Biochemist: A histidine sits among leucines on one helix of our target, a DUF4142 domain-containing protein from Nonomuraea, and the binder is a nanobody.

The target sequence is: MRRSHLSLLLAAVAAAATAGCGGGVTDSSASSEASSSASAPAGHASGQDRAWMRQLHLGGLAELHAAKLAQDKGSQDVKALGDTLVKDHGTLDEQLVRTAERHGVRLPTGLSTAQQKEAVALEKAGHARFDRRFVKEMAQSHKRAISSTKREIKKGSAPEIVSLAKSTLPSLEHHLAMLREADGS

The starting nanobody is: QVQLVESGGGSVQAGGSLRLSCVASGDTFSIRTMGWFRQAPGKEREGVAALITLIGVAYYADSVKGRFTVSLDNAKNTVYLQMNSLKPEDTALYYCAADLSLSADTLSPENYDYWGQGTQVTVSA

Where does it sit?

Structural biologist: Its CDR2 lies against that histidine, His65, while CDR3 reaches the target's loop around Thr109. Numbering is sequential along each chain, with no antibody scheme. Every structure here, and every gain, loss or tie in binding, is a computational estimate rather than a measurement. Each step is compared with the reference, the best design so far.

Biochemist: Is R32T, in CDR1, predicted to be a tighter or a looser binder than the start?

Structural biologist: Looser. The binder's Arg32 forms a salt bridge with the target's Glu123, and with threonine no reliable complex emerges. A short, neutral side chain presumably cannot replace that reach and charge. Arg32 stays.

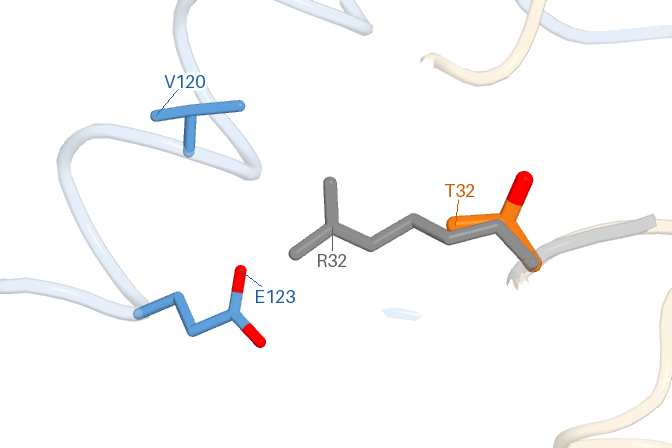
R32T near the target's Val120 and Glu123, with the old side chain gray, the new one orange and target residues blue. Each close-up shows one of several predicted models, with close polar atoms joined by dashes; the text follows the consensus of the predictions, so the two can differ.

Biochemist: How is predicted binding affected by V57I, in CDR2?

Structural biologist: Positively. Both side chains rest on the target's Leu61, but the pose shifts and the backbone of the binder's Thr106 gains a hydrogen bond to the target's Thr109. The extra carbon may fit this hydrophobic patch better. This becomes the reference.

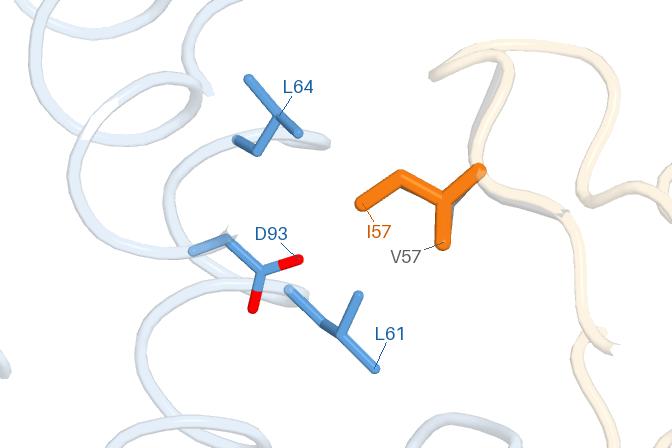
V57I beside the target's Leu61, Leu64 and Asp93.

Biochemist: Does the variant with L54I and G56T in CDR2 and D105F in CDR3 lose affinity?

Structural biologist: Yes, a large loss is predicted, and its placement becomes uncertain. In the reference, Leu54 lies against the target's His65, Lys68 and Leu69, Gly56 grazes its Leu10, and Asp105 hydrogen-bonds to its Thr109. Altered branching, a stiffer loop or the missing hydrogen bond could each be responsible.

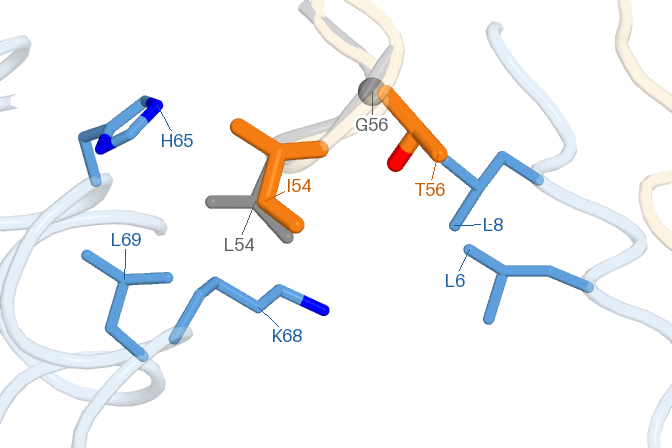
L54I and G56T with the target's His65, Lys68 and Leu69.

Biochemist: Does Y59Q, in CDR2, make the association less stable?

Structural biologist: Yes, much less in the prediction, with no trustworthy pose. The binder's Tyr59 hydrogen-bonds to the target's His57 and leans on its Thr109. Glutamine can hydrogen-bond too, so the missing feature may be the flat, rigid ring.

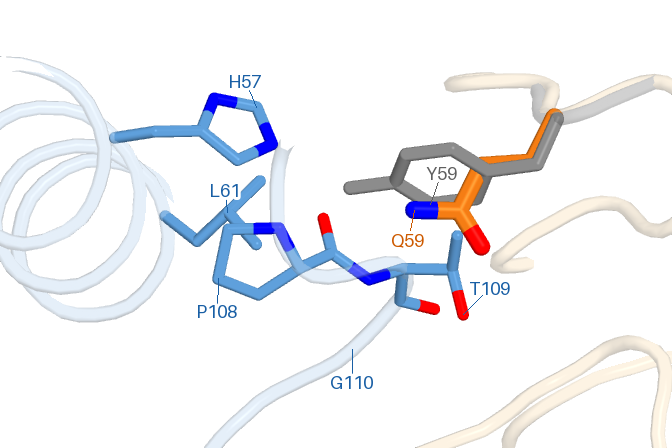
Y59Q near the target's His57, Leu61 and Thr109.

Biochemist: True or false: with I55Y and G56M in CDR2 and A104V in CDR3, the nanobody is expected to bind less well.

Structural biologist: True, far less well, and no clear docking remains. The reference's Ile55 nestles against the target's Leu64 and His65, Gly56 makes only glancing contact, and Ala104 shares a backbone hydrogen bond with the target's Gly110. All the replacements are larger, so crowding is plausible, but I cannot single one out.

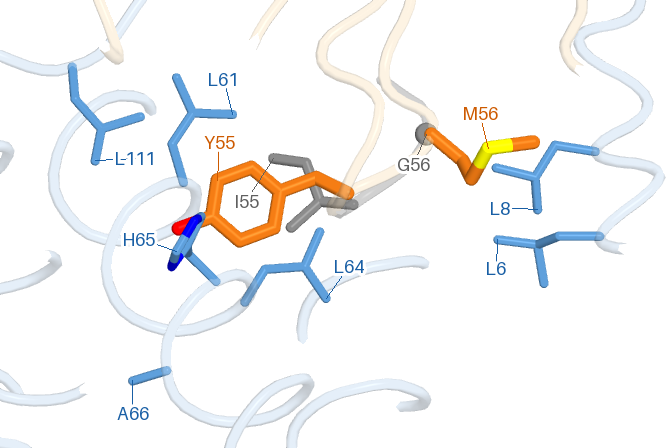
I55Y and G56M near the target's Leu61, Leu64 and His65.

Biochemist: Take L54R alone. Tighter or looser than the reference?

Structural biologist: Much looser, by prediction, without a dependable pose. Leucine gives a nonpolar surface to the target's His65, Lys68 and Leu69. Arginine would bring a positive charge near that lysine and probably packs less neatly.

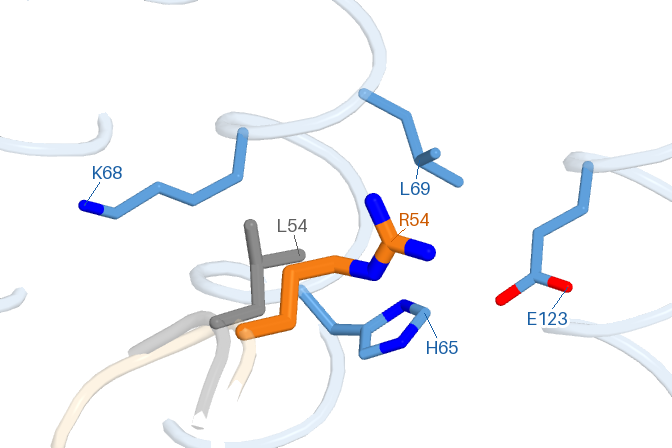
L54R with the target's His65, Lys68, Leu69 and Glu123.

Biochemist: What do G56R in CDR2, and S103T and T106D in CDR3, do to binding?

Structural biologist: They are predicted to weaken it severely, leaving the complex ill-defined. The binder's Gly56 and Ser103 only brush the target, but Thr106 presses against its Thr109 and hydrogen-bonds to it through both backbone and side chain. Aspartate could disturb that arrangement, although the other mutations may contribute.

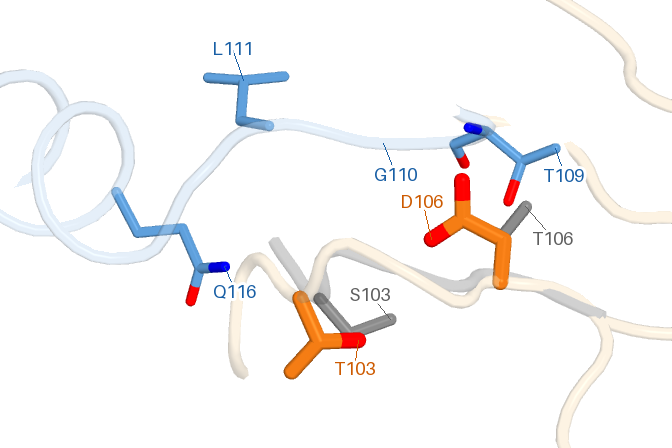
T106D and S103T by the target's Thr109, Gly110, Leu111 and Gln116.

Biochemist: Do Y59H in CDR2 and S103I in CDR3 together cost affinity?

Structural biologist: No, they bring a large predicted gain. The binder's His59 keeps the contacts with the target's His57 and Thr109, adds packing on Leu61, and hydrogen-bonds to the backbone of Pro108 and Thr109. Its smaller ring, with polar nitrogens, seems to fit well between helix and loop. Ile103 pairs backbone to backbone with the target's Leu111.

As the pose shifts, the binder's Ile55 reaches Leu61, Leu107 meets Thr109, and Thr106 adds a hydrogen bond to Thr109. Its Leu102 and Asp105 lose their hydrogen bonds to Gln116 and Thr109, respectively. Both mutations enter the reference, though this step cannot divide the credit.

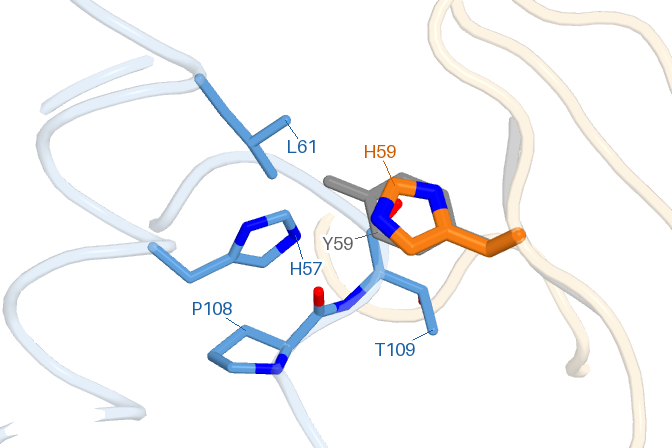
Y59H among the target's His57, Leu61, Pro108 and Thr109.

Biochemist: Do D105T, E110H and N111E, all in CDR3, destabilize the association?

Structural biologist: Yes, the computed drop is large. Binder positions 110 and 111 have no lasting target contact before or after. Thr105 gains hydrogen bonds to the backbone of the target's Thr109, and Ile103 gains packing on Leu111 and Gln116. But the pose moves: the binder's His59 loses its bond to His57, and both it and Ile55 leave Leu61. The CDR2 losses apparently outweigh the CDR3 gains.

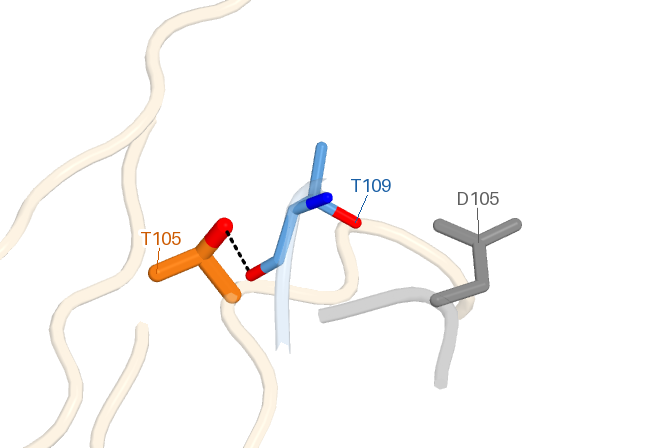
D105T next to the target's Thr109.

Biochemist: True or false: I55T in CDR2, with T106A and L107T in CDR3, binds less well than the reference.

Structural biologist: True, a steep decline is predicted, with no convincing pose. The binder's Ile55 covers the target's Leu61, Leu64 and His65, while Thr106 and Leu107 hold its Thr109. The mutations remove nonpolar surface at both patches, plus the Thr106 hydroxyl, and any of that could matter.

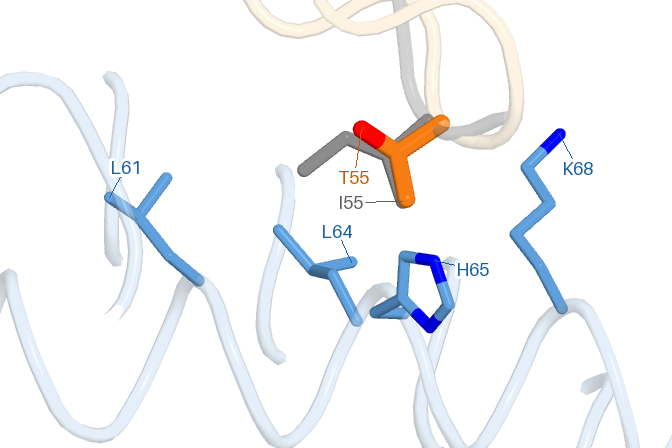
I55T facing the target's Leu61, Leu64, His65 and Lys68.

Biochemist: H59Y puts tyrosine back while keeping Ile103. Tighter or looser?

Structural biologist: Far looser in the model. Tyrosine still contacts the target's His57 and Thr109, but lacks histidine's packing on Leu61 and its bonds to the loop backbone. The binder's Asp105 regains its bond to Thr109, yet Ile55 loses Leu61, Ile57 loses Leu64, and Ile103 loses its backbone pairing with Leu111. So His59 matters in its own right, probably by seating its neighbors too.

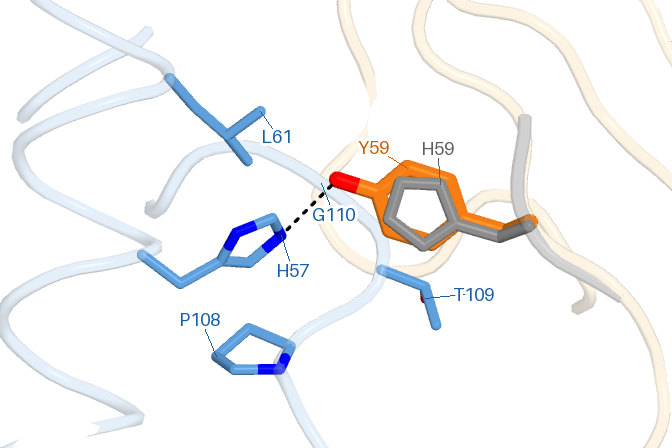
H59Y with the target's His57, Leu61, Pro108 and Thr109.

Biochemist: How does binding respond to I57W, in CDR2?

Structural biologist: Very negatively, according to the prediction, and the binder finds no settled position. Its Ile57 fits against the target's Leu61 and Leu64. That patch favors isoleucine over valine, but tryptophan's double ring is probably too bulky.

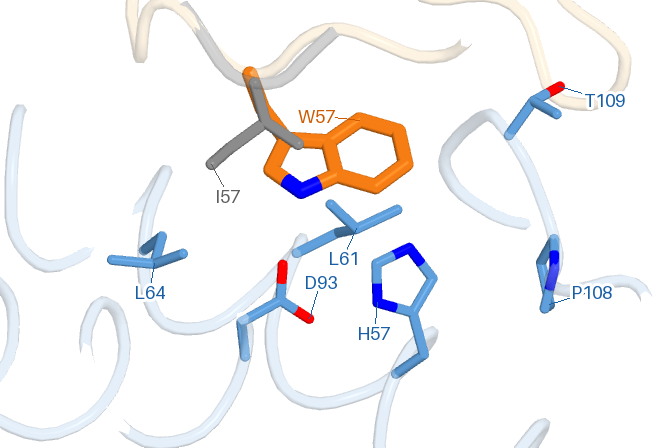
I57W near the target's His57, Leu61, Leu64 and Asp93.

Biochemist: Does A104L, in CDR3, lose affinity?

Structural biologist: Yes, the predicted loss is large. Leucine keeps the backbone bond with the target's Gly110 and adds packing on Leu111 and Ser112. However, the pose shifts, taking the binder's Ile57 off Leu64 and its Leu107 off Thr109. Making room for leucine here seems to cost more than it returns.

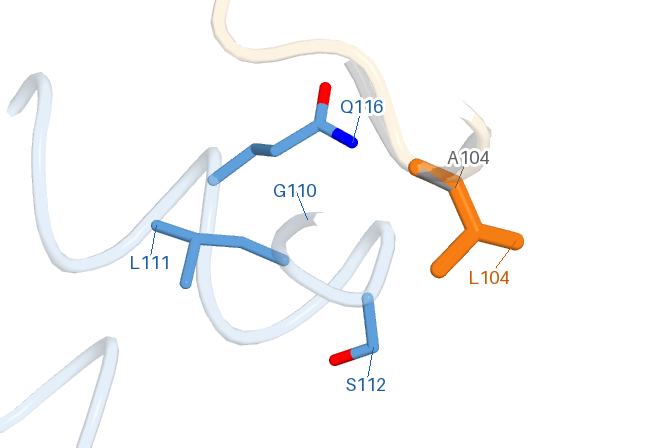
A104L by the target's Gly110, Leu111, Ser112 and Gln116.

Biochemist: Does D105Y, also in CDR3, make the complex less stable?

Structural biologist: Yes, it is modelled as far less stable, with no credible pose. The reference's Asp105 only skims the target's Thr109, so lost contacts hardly explain it. A large ring may crowd the interface or reshape CDR3.

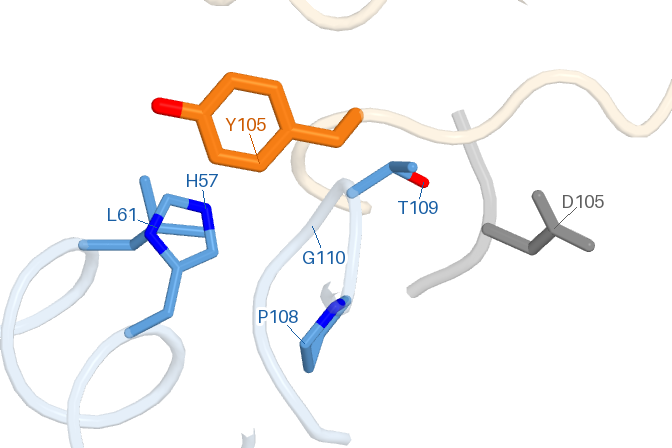
D105Y near the target's Pro108, Thr109 and Gly110.

Biochemist: True or false: I55S by itself weakens binding.

Structural biologist: True, and greatly, in the prediction. No well-defined complex remains. Small, polar serine probably cannot cover the target's Leu61, Leu64 and His65 as isoleucine does, and this time the effect belongs to binder position 55 alone.

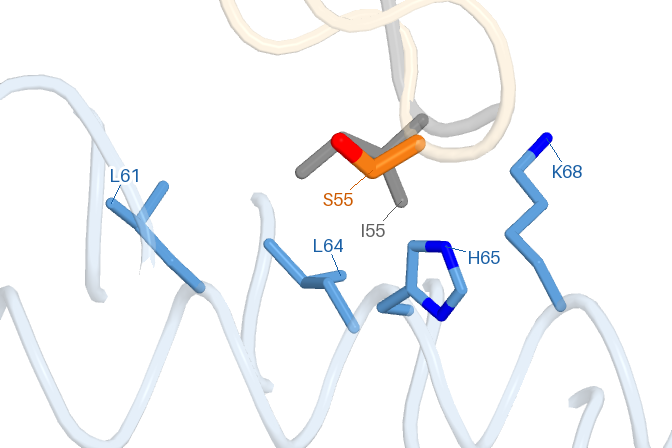
I55S opposite the target's Leu61, Leu64, His65 and Lys68.

Biochemist: And H59Y combined with I103G, tighter or looser?

Structural biologist: Much looser, as computed. The binder's Tyr59 again lacks the Leu61 packing and the bonds to the target's loop backbone, and Gly103 loses the backbone pairing with Leu111. In the shifted pose, the binder's Ile55 leaves Leu61, Leu107 leaves Thr109, and Thr106 drops a hydrogen bond. H59Y is already costly alone, so glycine's share is unclear.

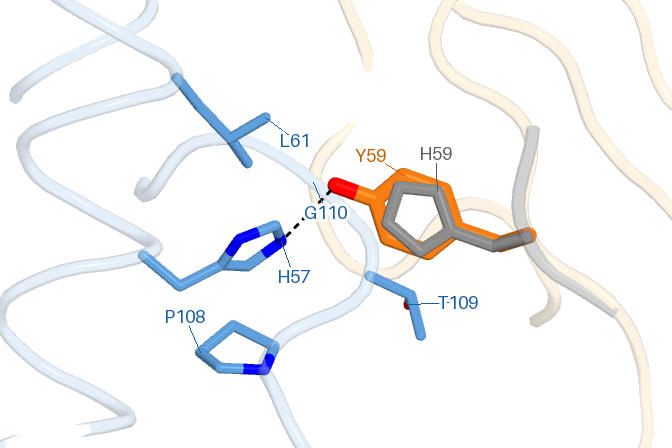
H59Y beside the target's His57, Leu61, Thr109 and Gly110.

Biochemist: How is binding affected by L102S, I103Y and A104L, side by side in CDR3?

Structural biologist: Positively, the prediction says, and this becomes the reference. Ser102 gives up leucine's packing on the target's His65, Leu111 and Gln116, only grazing the last. Tyr103 moves in, lying against His65, Leu111, Ala119 and Glu123 and hydrogen-bonding to His65 and Glu123. Its backbone keeps the Leu111 pairing and bonds to Gln116. A ring tipped with a hydroxyl suits such a partly polar surface.

Leu104 trades the Gly110 backbone bond for packing on Gln116. In the shifted pose, the binder's Ser101 backbone also bonds to Gln116, and Thr106 rearranges its bonds to Thr109, losing some. Since A104L is unfavorable alone, its effect seems to depend on its neighbors. Perhaps serine makes room, but no variant separates their roles.

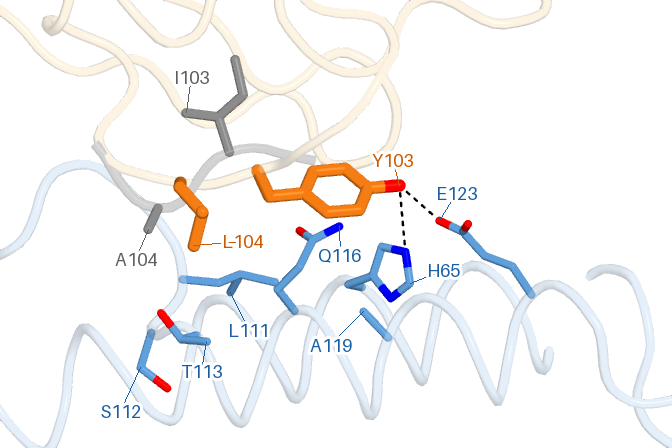
I103Y and A104L among the target's His65, Leu111, Gln116, Ala119 and Glu123.

Biochemist: Which design is best overall?

Structural biologist: That one, carrying V57I, Y59H, L102S, A104L and tyrosine in place of the original Ser103. It is predicted to bind far better than the start, with a confidently modelled interface.

Its sequence is: QVQLVESGGGSVQAGGSLRLSCVASGDTFSIRTMGWFRQAPGKEREGVAALITLIGIAHYADSVKGRFTVSLDNAKNTVYLQMNSLKPEDTALYYCAADLSSYLDTLSPENYDYWGQGTQVTVSA

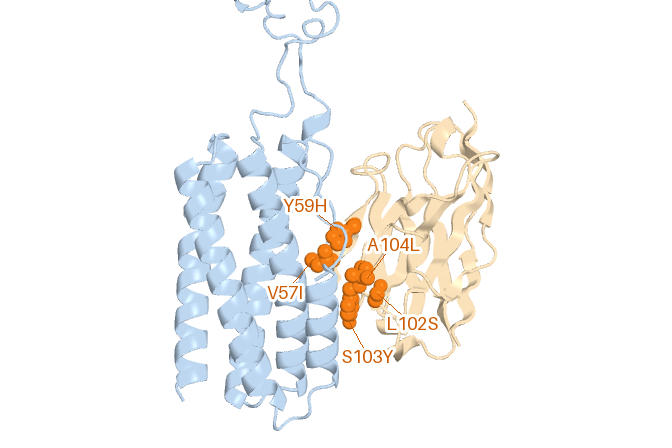
The final complex, with the target pale blue, the binder pale orange and side chains that differ from the start as orange spheres.

Biochemist: So what does this target want from a binder?

Structural biologist: The predictions favor medium-sized aliphatic side chains, the binder's Leu54, Ile55 and Ile57, along the target helix from Leu61 to Leu69. They favor histidine at binder position 59, linking the target's His57 and Leu61 to its loop backbone, and arginine at 32 to pair with Glu123. In CDR3 they favor Tyr103 reaching His65 and Glu123, in the company of Ser102 and Leu104, while Asp105, Thr106 and Leu107 hold the target's Thr109. The final model also has a salt bridge from framework Asp62 to the target's Arg106, which no step tests.

They argue against shortening and neutralizing the binder's Arg32, and against arginine at 54, a small polar residue at 55, tryptophan at 57, glutamine or a return to tyrosine at 59, tyrosine at 105, and leucine at 104 on its own. New CDR3 contacts appear to help only when CDR2 keeps its hold on the helix.